Researcher: The target is a DUF4154 domain-containing protein from Roseateles.

Target sequence: MRGSRAAVRGRAGWRWRAGCTILLGLLSGQPAMAQSASPEALKAEVVYRLLMFVTWPADRELAGRPLQLCTLGEGRMDSALQSLAGRPIRHLTVDVRPQARADQLAGCHLLYLPTPQPALRPVLADLPVLVVSDVAVMLEQGAMINLQIEDGRIVFDVDLDAARRVGLAISTKLLRLARYVRHQTTSP

Starting minibinder sequence: EKKYSLEELIKRFNEAAIENPEKNYDEAIKLMKEMEKEYKKQGVSKEEQIYEMMKFELDFLEKLAESD

Computed backbone of the complex, before any changes:
């Protein structure tokens, strides 16, 4: 009766290689769920990594203050973005503000914007807030980074001009990976 | 032309990402495309394939952000 129990412990996650992974998954009945993350969960994990490539003005990255991710409460990614709360980013910690109101946006570092919000554009115009969407049209509607998953790959487009206009710097390392980067040329 | 197993492709991908992800960017992308082909041969679900490949892309992003 016991042997299956003994195998259950796979202290997986060690440096070793060989074979331990097999010990539990095949023998005990319930398959380790074939884990797939929802598209929203995967996109939230991408958003977290994008923070590593963005630099806010120095007065927005003060020690003891959070890096604030804001959502409006109506987006498909809102719940998945909540999972980022408490994660470290440089010397800061991510915090998530759901259902942010317009008068709270000045405190945001990132705003997830799934739909056009014409009323928010004047509010955001001078705020160093990274506007991110997973809805393609939003790159024309105020998003600075549009994120998609296409054929199992991360695809994103960047409006570098929009980010720079509000004092955000985006690392060239990230820009190299973008499908499309809108950036200032000598003239329009 | 030498063919690599999925395990060997993953090892080479991880080495490229750790050694110098910025310089090794094109090689890492090529390795990921080869890894994707090998996952398809294993007959895992499309969802599991996407999940596994996304984990490698996310790890590469982190390594890239941390590199000089």
């Amino acid at each position: 009766m016991r042997g299956s129990r003994a195998a259950v412990r796979g202290r997986a996650g060690w440096r070793w290689r060989a074979g331990c992974t097999i010990l539990l998954g095949l023998l005990s009945g319930q398959p380790a769920m074939a884990q797939s993350a929802s598209p929203e969960a995967l996109k939230a994990e991408v958003v977290y990594r994008l923070l590593m490539f963005v630099t806010w003005p120095a007065d927005r990255e003060l020690a003891g203050r959070p890096l604030q991710l804001c959502t409006l409460g109506e987006g498909r990614m809102d719940s998945a973005l909540q999972s980022l709360a408490g994660r470290p980013i440089r010397h800061l910690t991510v915090d998530v503000r759901p259902q942010a109101r317009a008068d709270q946006l000045a405190g945001c570092h990132l705003l997830y914007l799934p739909t056009p919000q014409p009323a928010l554009r004047p509010v955001l115009a001078d705020l160093p807030v990274l506007v991110v969407s997973d809805v393609a049209v939003m790159l024309e509607q105020g998003a600075m980074i549009n994120l998609q998953i296409e054929d199992g790959r991360i695809v994103f487009d960047v409006d570098l001009d929009a980010a720079r206009r509000v004092g955000l710097a985006i690392s060239t390392k990230l820009l190299r990976l973008a499908r499309y980067v809108r950036h200032q040329t000598t003239s329009p | 032309e030498k063919k690599y197993s999925l395990e060997e492709l993953i090892k080479r991908f991880n080495e490229a990402a750790i050694e110098n992800p910025e310089k090794n960017y094109d090689e890492a992308i090529k390795l990921m495309k080869e890894m994707e082909k090998e996952y398809k041969k294993q007959g895992v679900s499309k969802e599991e394939q996407i999940y596994e490949m996304m984990k490698f892309e996310l790890d590469f992003l982190e390594k890239l952000a941390e590199s000089d």

Modeller: All structures and binding outcomes here are computed predictions, not measurements.

Researcher: What happens with Ile50 to Leu, in the binder's third helix?

Modeller: It comes out behind the starting design in the prediction. Ile50 rests against the target's Gly152, and Leu keeps that contact while also reaching Leu42, so the contacts don't explain the setback. The starting design remains the template, the best so far, on which the next variant is built.

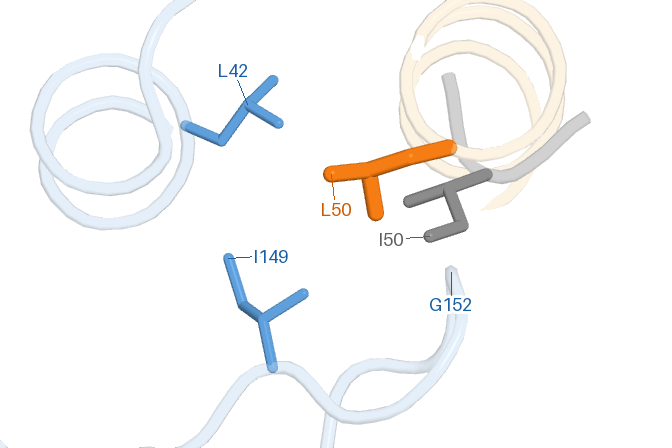
Ile50 to Leu, with the old side chain in gray, the new one in orange, and target residues Leu42, Ile149 and Gly152 in blue. Only one of the repeated predictions is pictured each time, with dashes for its possible hydrogen bonds; the text goes by what most predictions agree on, which may be fewer bonds.

Researcher: And Glu62 to Tyr, further along that helix?

Modeller: The modelled interface deteriorates sharply. Glu62 lies against the target's Arg49 and Met52 and forms a salt bridge with the arginine. Tyr keeps only Met52, which suggests that an uncharged ring is a poor replacement for a carboxylate beside this positive charge.

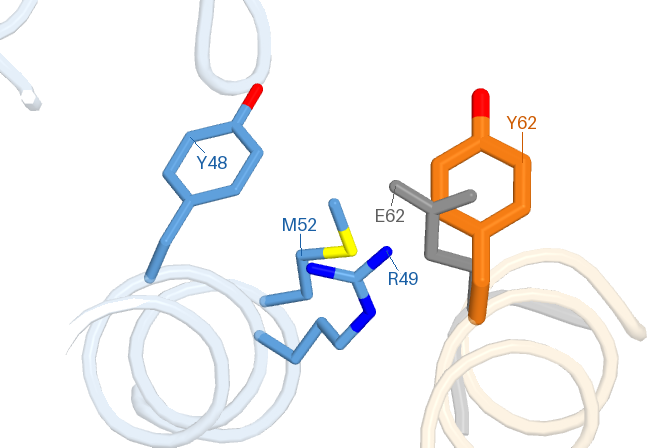
Glu62 to Tyr, with target residues Tyr48, Arg49 and Met52.

Researcher: What about Ala65 to Phe, near the end of the helix?

Modeller: It is predicted to be strongly deleterious. Ala65 tucks its methyl group against the target's Met52 and Phe53. With Phe, the binder cannot be placed reliably, so there are no new contacts to interpret. Possibly the ring has no room there.

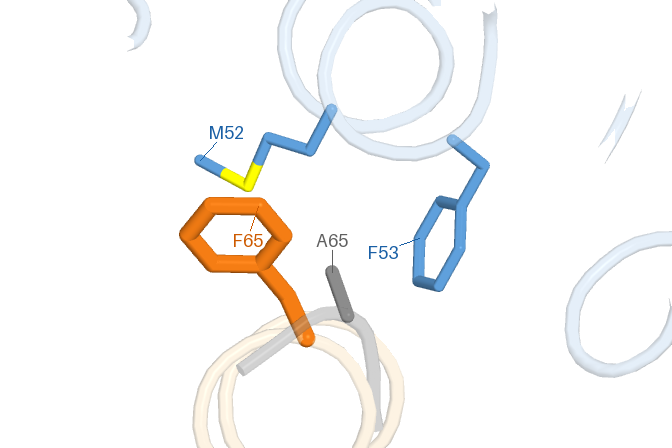
Ala65 to Phe, with target residues Met52 and Phe53.

Researcher: How does Lys33 to Met fare, in the second helix?

Modeller: It is predicted to be neutral, and the template stays. Lys33 only grazes the target's Arg153, and Met makes no lasting contact. The salt bridge from binder Glu57 to Arg153 also disappears, at no evident cost.

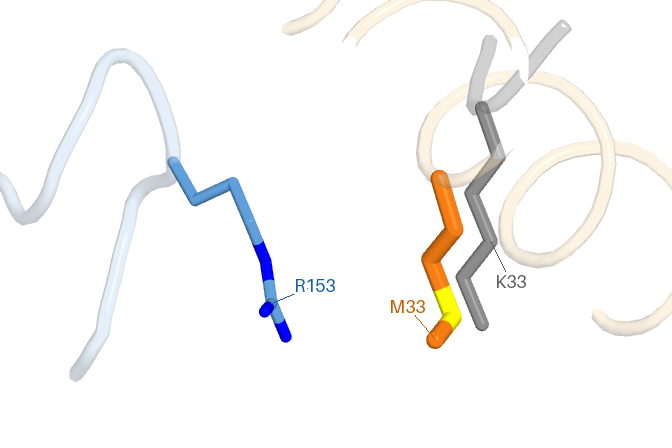
Lys33 to Met, with target residue Arg153.

Researcher: Back in the third helix, what does Met54 to Tyr do?

Modeller: It is predicted to weaken binding. Both side chains meet the target's Leu42, Ile149 and Ile154. Elsewhere, target Lys173 gains salt bridges with binder Glu22 and Asp68 but loses a backbone hydrogen bond with binder Ser67. These changes give no clear cause, though flexible, nonpolar Met may fit the hydrophobic patch better than a rigid ring bearing a hydroxyl.

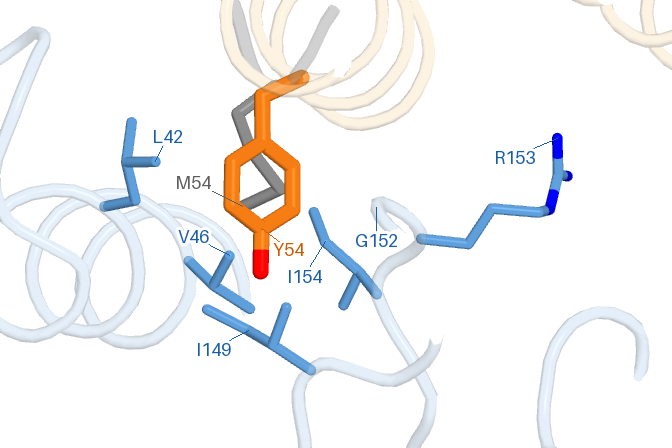
Met54 to Tyr, with target residues including Leu42, Ile149 and Ile154.

Researcher: And Glu47 to Asp, early in the same helix?

Modeller: That variant falls far behind in the prediction. Glu47 only brushes the target's Ser36, yet with Asp no dependable binding arrangement emerges. So faint a contact doesn't explain this. Asp is less favorable in helices than Glu, which might contribute.

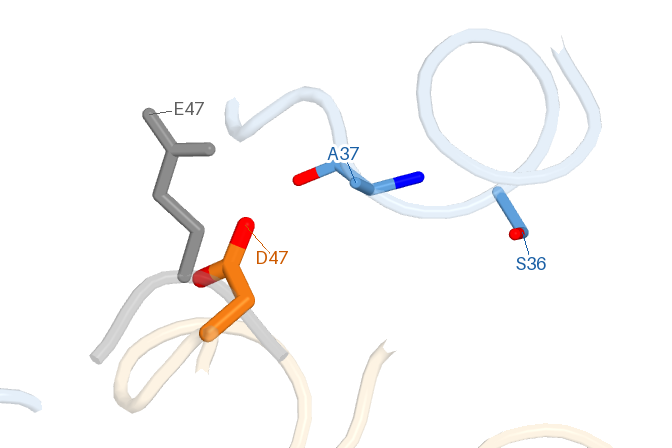
Glu47 to Asp, with target residues Ser36 and Ala37.

Researcher: What does Ala65 to Ser give?

Modeller: It is predicted to destabilize the complex, though less severely than Phe. Ser still touches the target's Met52 and Phe53, but brings a hydroxyl to a nonpolar surface. Together, the two substitutions suggest that this position needs to be both small and nonpolar.

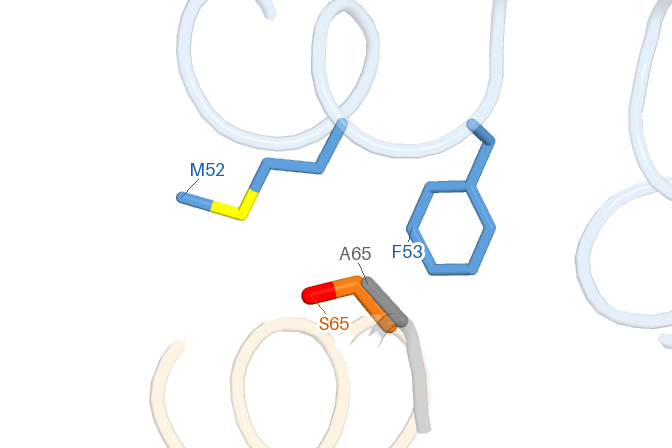
Ala65 to Ser, with target residues Met52 and Phe53.

Researcher: What about Glu36 to Arg, in the second helix?

Modeller: The modelled interface improves, and this variant becomes the template. Glu36 hardly reaches the target's Asp151 and Arg153, whereas Arg forms a salt bridge with Asp151 and a hydrogen bond to its backbone. Replacing a negative charge near Asp151 with a hydrogen bond donor plausibly helps.

The binder also shifts. Its Tyr25 gains a hydrogen bond to target Arg153, and its Ile29 settles against the same residue. Binder Glu22 trades contact with target Lys173 for a salt bridge with target Arg176, which Tyr25 leaves.

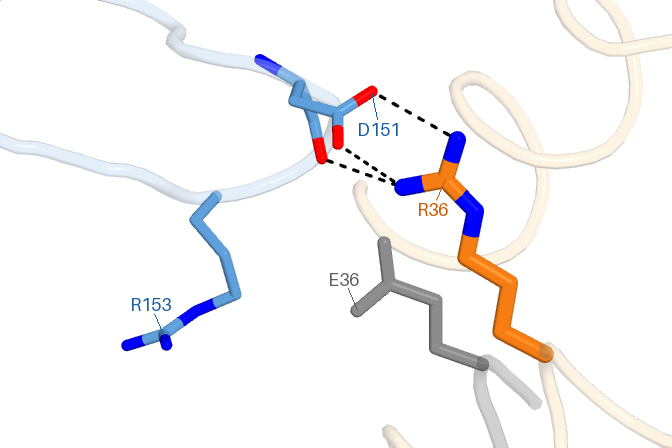
Glu36 to Arg, with target residues Asp151 and Arg153.

Researcher: With Arg36 in place, what does Glu57 to Leu do in the third helix?

Modeller: It is predicted to weaken binding greatly. Glu57 lies along the target's strand at Arg153 and Ile154, forming a salt bridge with the first and a hydrogen bond to the backbone of the second. Leu merely skims Ile154. The binder shifts, and although its Glu62 gains contact with target Arg49, its Tyr25 and Ile29 lose Arg153 and its Leu58 loses Ile154. Since the Lys33 variant loses the salt bridge without penalty, the hydrogen bond and close fit may matter more than the charge pair alone.

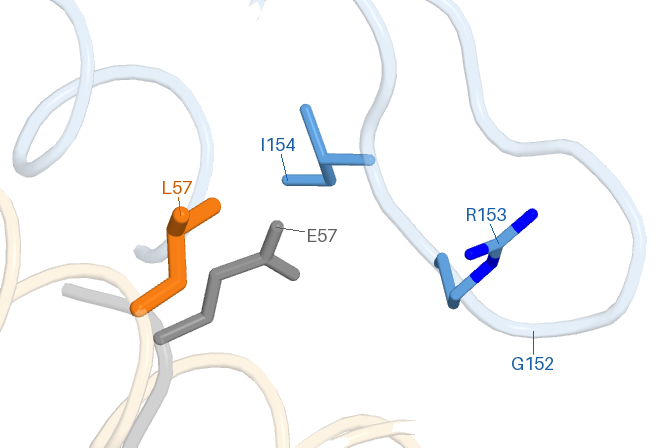
Glu57 to Leu, with target residues Gly152, Arg153 and Ile154.

Researcher: And Arg36 to Asn?

Modeller: It comes out about level in the prediction, so Arg36 stays. Asn loses the salt bridge to target Asp151 but keeps the hydrogen bond to its backbone. As the binder shifts, its Tyr25 moves from target Arg153 to Arg176, and its Glu57 loses the hydrogen bond to target Ile154, so that bond alone seems dispensable too. At position 36, donating a hydrogen bond or removing the negative charge may be enough.

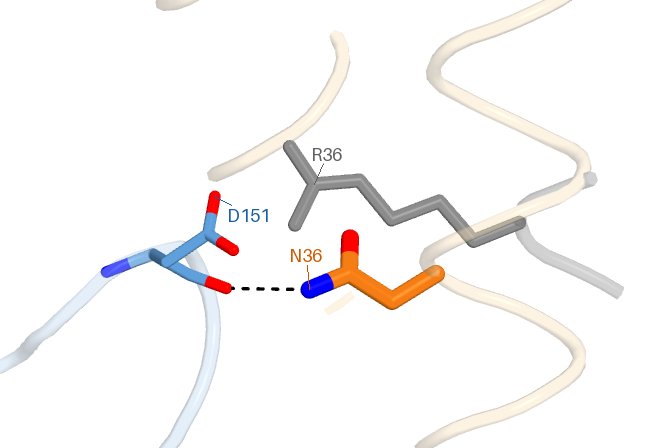
Arg36 to Asn, with target residue Asp151.

Researcher: How about Glu52 to Phe, in the third helix?

Modeller: Predicted binding is essentially unchanged, and the substitution is not kept. Glu52 has no persistent partner, while Phe reaches the target's Leu23, outside the main site. The binder shifts, with its Tyr25 again leaving target Arg153 for Arg176. The added hydrophobic contact comes with no net benefit.

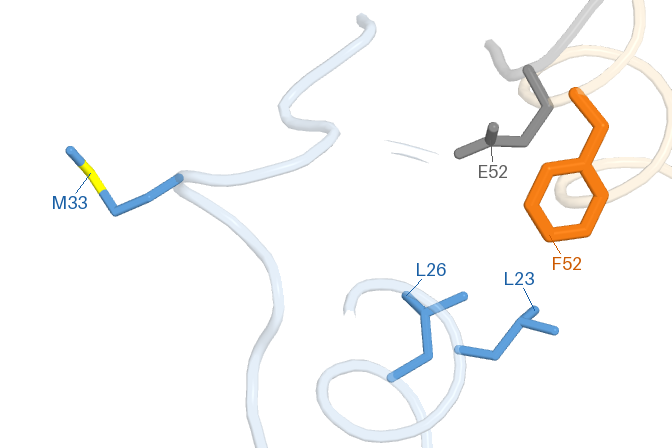
Glu52 to Phe, with target residues Leu23, Leu26 and Met33.

Researcher: And Glu48 to Arg, one turn earlier?

Modeller: This charge reversal is predicted to be neutral, leaving the template as it is. Neither side chain holds a contact with the target, which probably explains the tolerance. The binder shifts much as it does with Phe52, suggesting that its second helix has more than one comparable arrangement.

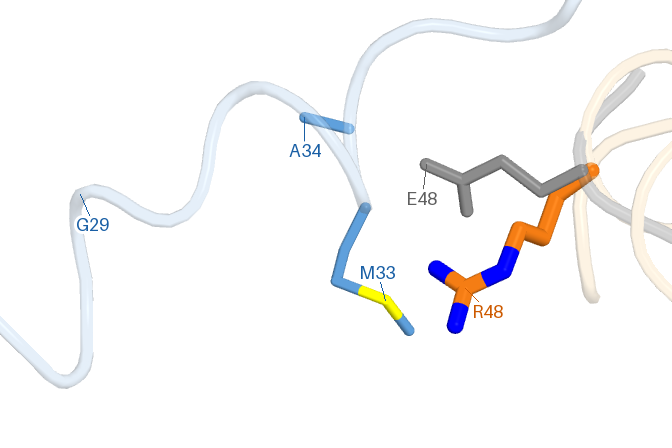
Glu48 to Arg, with target residues Gly29, Met33 and Ala34.

Researcher: What happens with Leu58 to Asn, in the middle of the third helix?

Modeller: The modelled interface deteriorates. Leu58 nestles among the target's Glu45, Val46, Arg49 and Ile154. Asn keeps the first three and adds backbone-mediated hydrogen bonds with Val46 and Arg49, but loses Ile154. The binder also moves, breaking the bond from its Tyr25 to target Arg153. The new polar contacts apparently cannot make up for leucine's hydrophobic bulk.

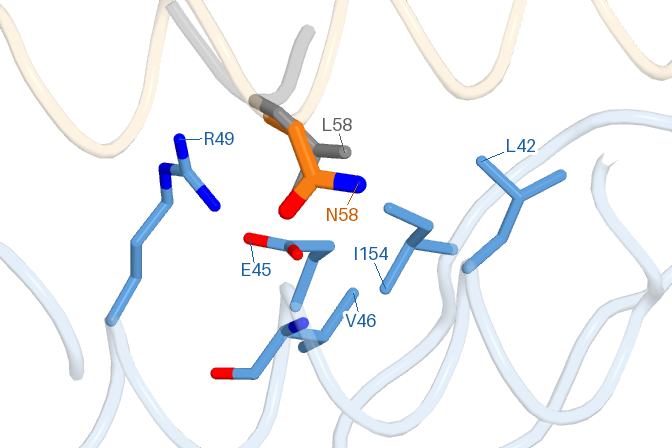
Leu58 to Asn, with target residues including Glu45, Val46, Arg49 and Ile154.

Researcher: What does Ile50 to Asn do?

Modeller: It roughly ties with the template in the prediction, and Ile stays. Both residues sit against the target's Asp151 and Gly152. Binder Met54 gains contact with target Arg153, while binder Arg36 loses its salt bridge, again suggesting that this charge pair is optional. With Asn tolerated here and Leu behind on the earlier template, hydrophobicity doesn't explain this position.

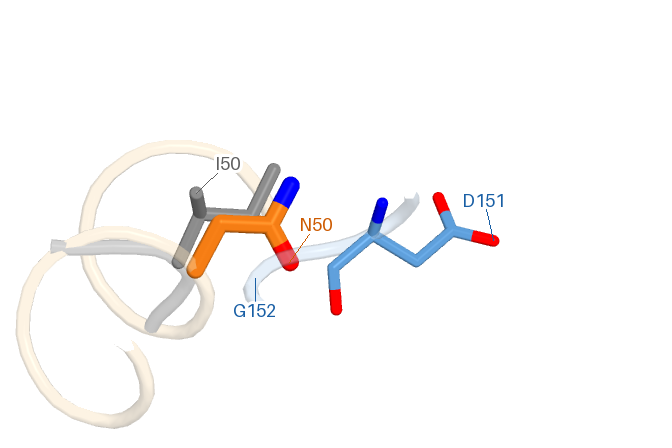
Ile50 to Asn, with target residues Asp151 and Gly152.

Researcher: And Met54 to Gln?

Modeller: It is predicted to be deleterious. In this template, Met54 touches the target's Leu42, Ile149, Gly152 and Ile154. Gln keeps Leu42 and forms a hydrogen bond to the Gly152 backbone, but loses both isoleucines as the binder shifts. Taken with Tyr, this suggests that the patch prefers a side chain that is nonpolar as well as flexible.

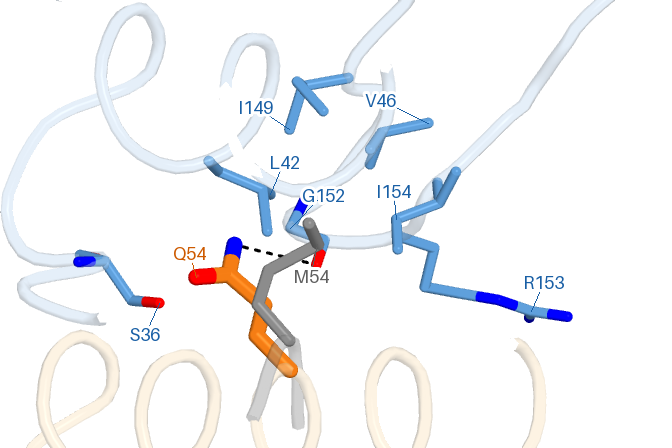
Met54 to Gln, with target residues including Leu42, Ile149, Gly152 and Ile154.

Researcher: What about Ser67 to Gln, at the tip of the third helix?

Modeller: The modelled interface holds about steady, so Ser is retained. Ser67 forms hydrogen bonds with target Lys173 through both backbone and side chain. Gln keeps only the backbone bond, while binder Asp68 gains a salt bridge to that lysine, perhaps compensating.

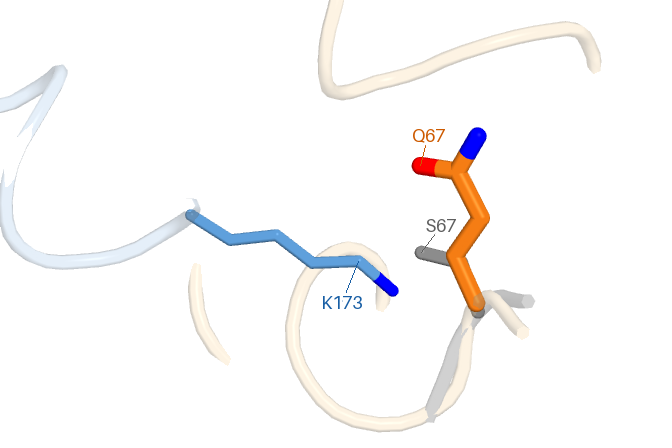
Ser67 to Gln, with target residue Lys173.

Researcher: How does Leu61 to Tyr fare, in the same helix?

Modeller: It is predicted to strengthen binding and becomes the template. Leu61 touches the target's Arg49 and Phe53. Tyr keeps both and also reaches Ile154, Phe156, Leu174 and Leu177. The larger ring appears to fill a hydrophobic pocket that Leu leaves partly empty.

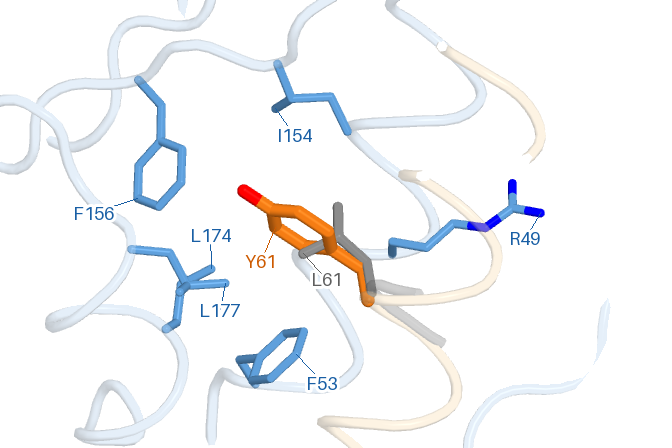
Leu61 to Tyr, with target residues Arg49, Phe53, Ile154, Phe156, Leu174 and Leu177.

Researcher: Which design is best overall?

Modeller: The one carrying Glu36 to Arg and Leu61 to Tyr, which comes out far ahead of the starting design in the prediction and has a confidently modelled interface.

Final sequence: EKKYSLEELIKRFNEAAIENPEKNYDEAIKLMKEMRKEYKKQGVSKEEQIYEMMKFELDFYEKLAESD

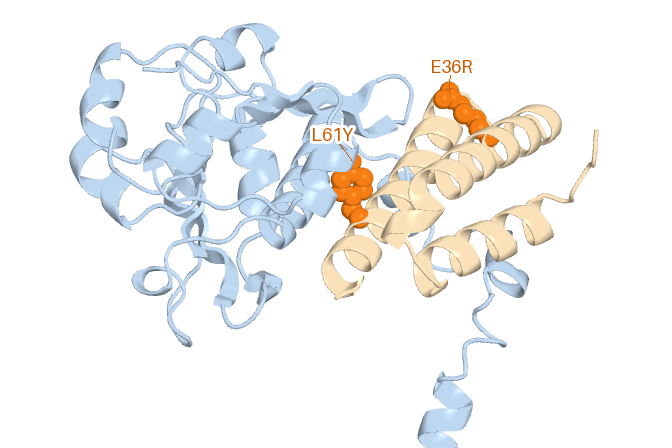
The final complex, with the target in pale blue, the binder in pale orange, and binder side chains Arg36 and Tyr61 as orange spheres.

Researcher: What does this target want from a binder?

Modeller: The predictions favor a largely hydrophobic face on the binder's third helix, with each side chain sized to its site. That means flexible Met54 against target Leu42, Ile149 and Ile154, aliphatic Leu58 against target Val46 and Ile154, aromatic Tyr61 reaching target Phe156 and Leu174, and small Ala65 against target Met52 and Phe53.

Around that face, they favor acidic binder residues, Glu57 by target Arg153 and Glu62 by target Arg49, and a hydrogen bond donor such as Arg or Asn at binder position 36, facing the backbone of target Asp151. Binder positions 33, 48, 52 and 67 each tolerate the one substitution tried.

The predictions disfavor Tyr or Gln at 54, Asn at 58, bulk or polarity at 65, and trading either of those glutamates for a hydrophobic side chain. Even conservative substitutions call for caution, since Asp47 and Leu50 are both predicted to weaken binding for reasons the contacts don't reveal.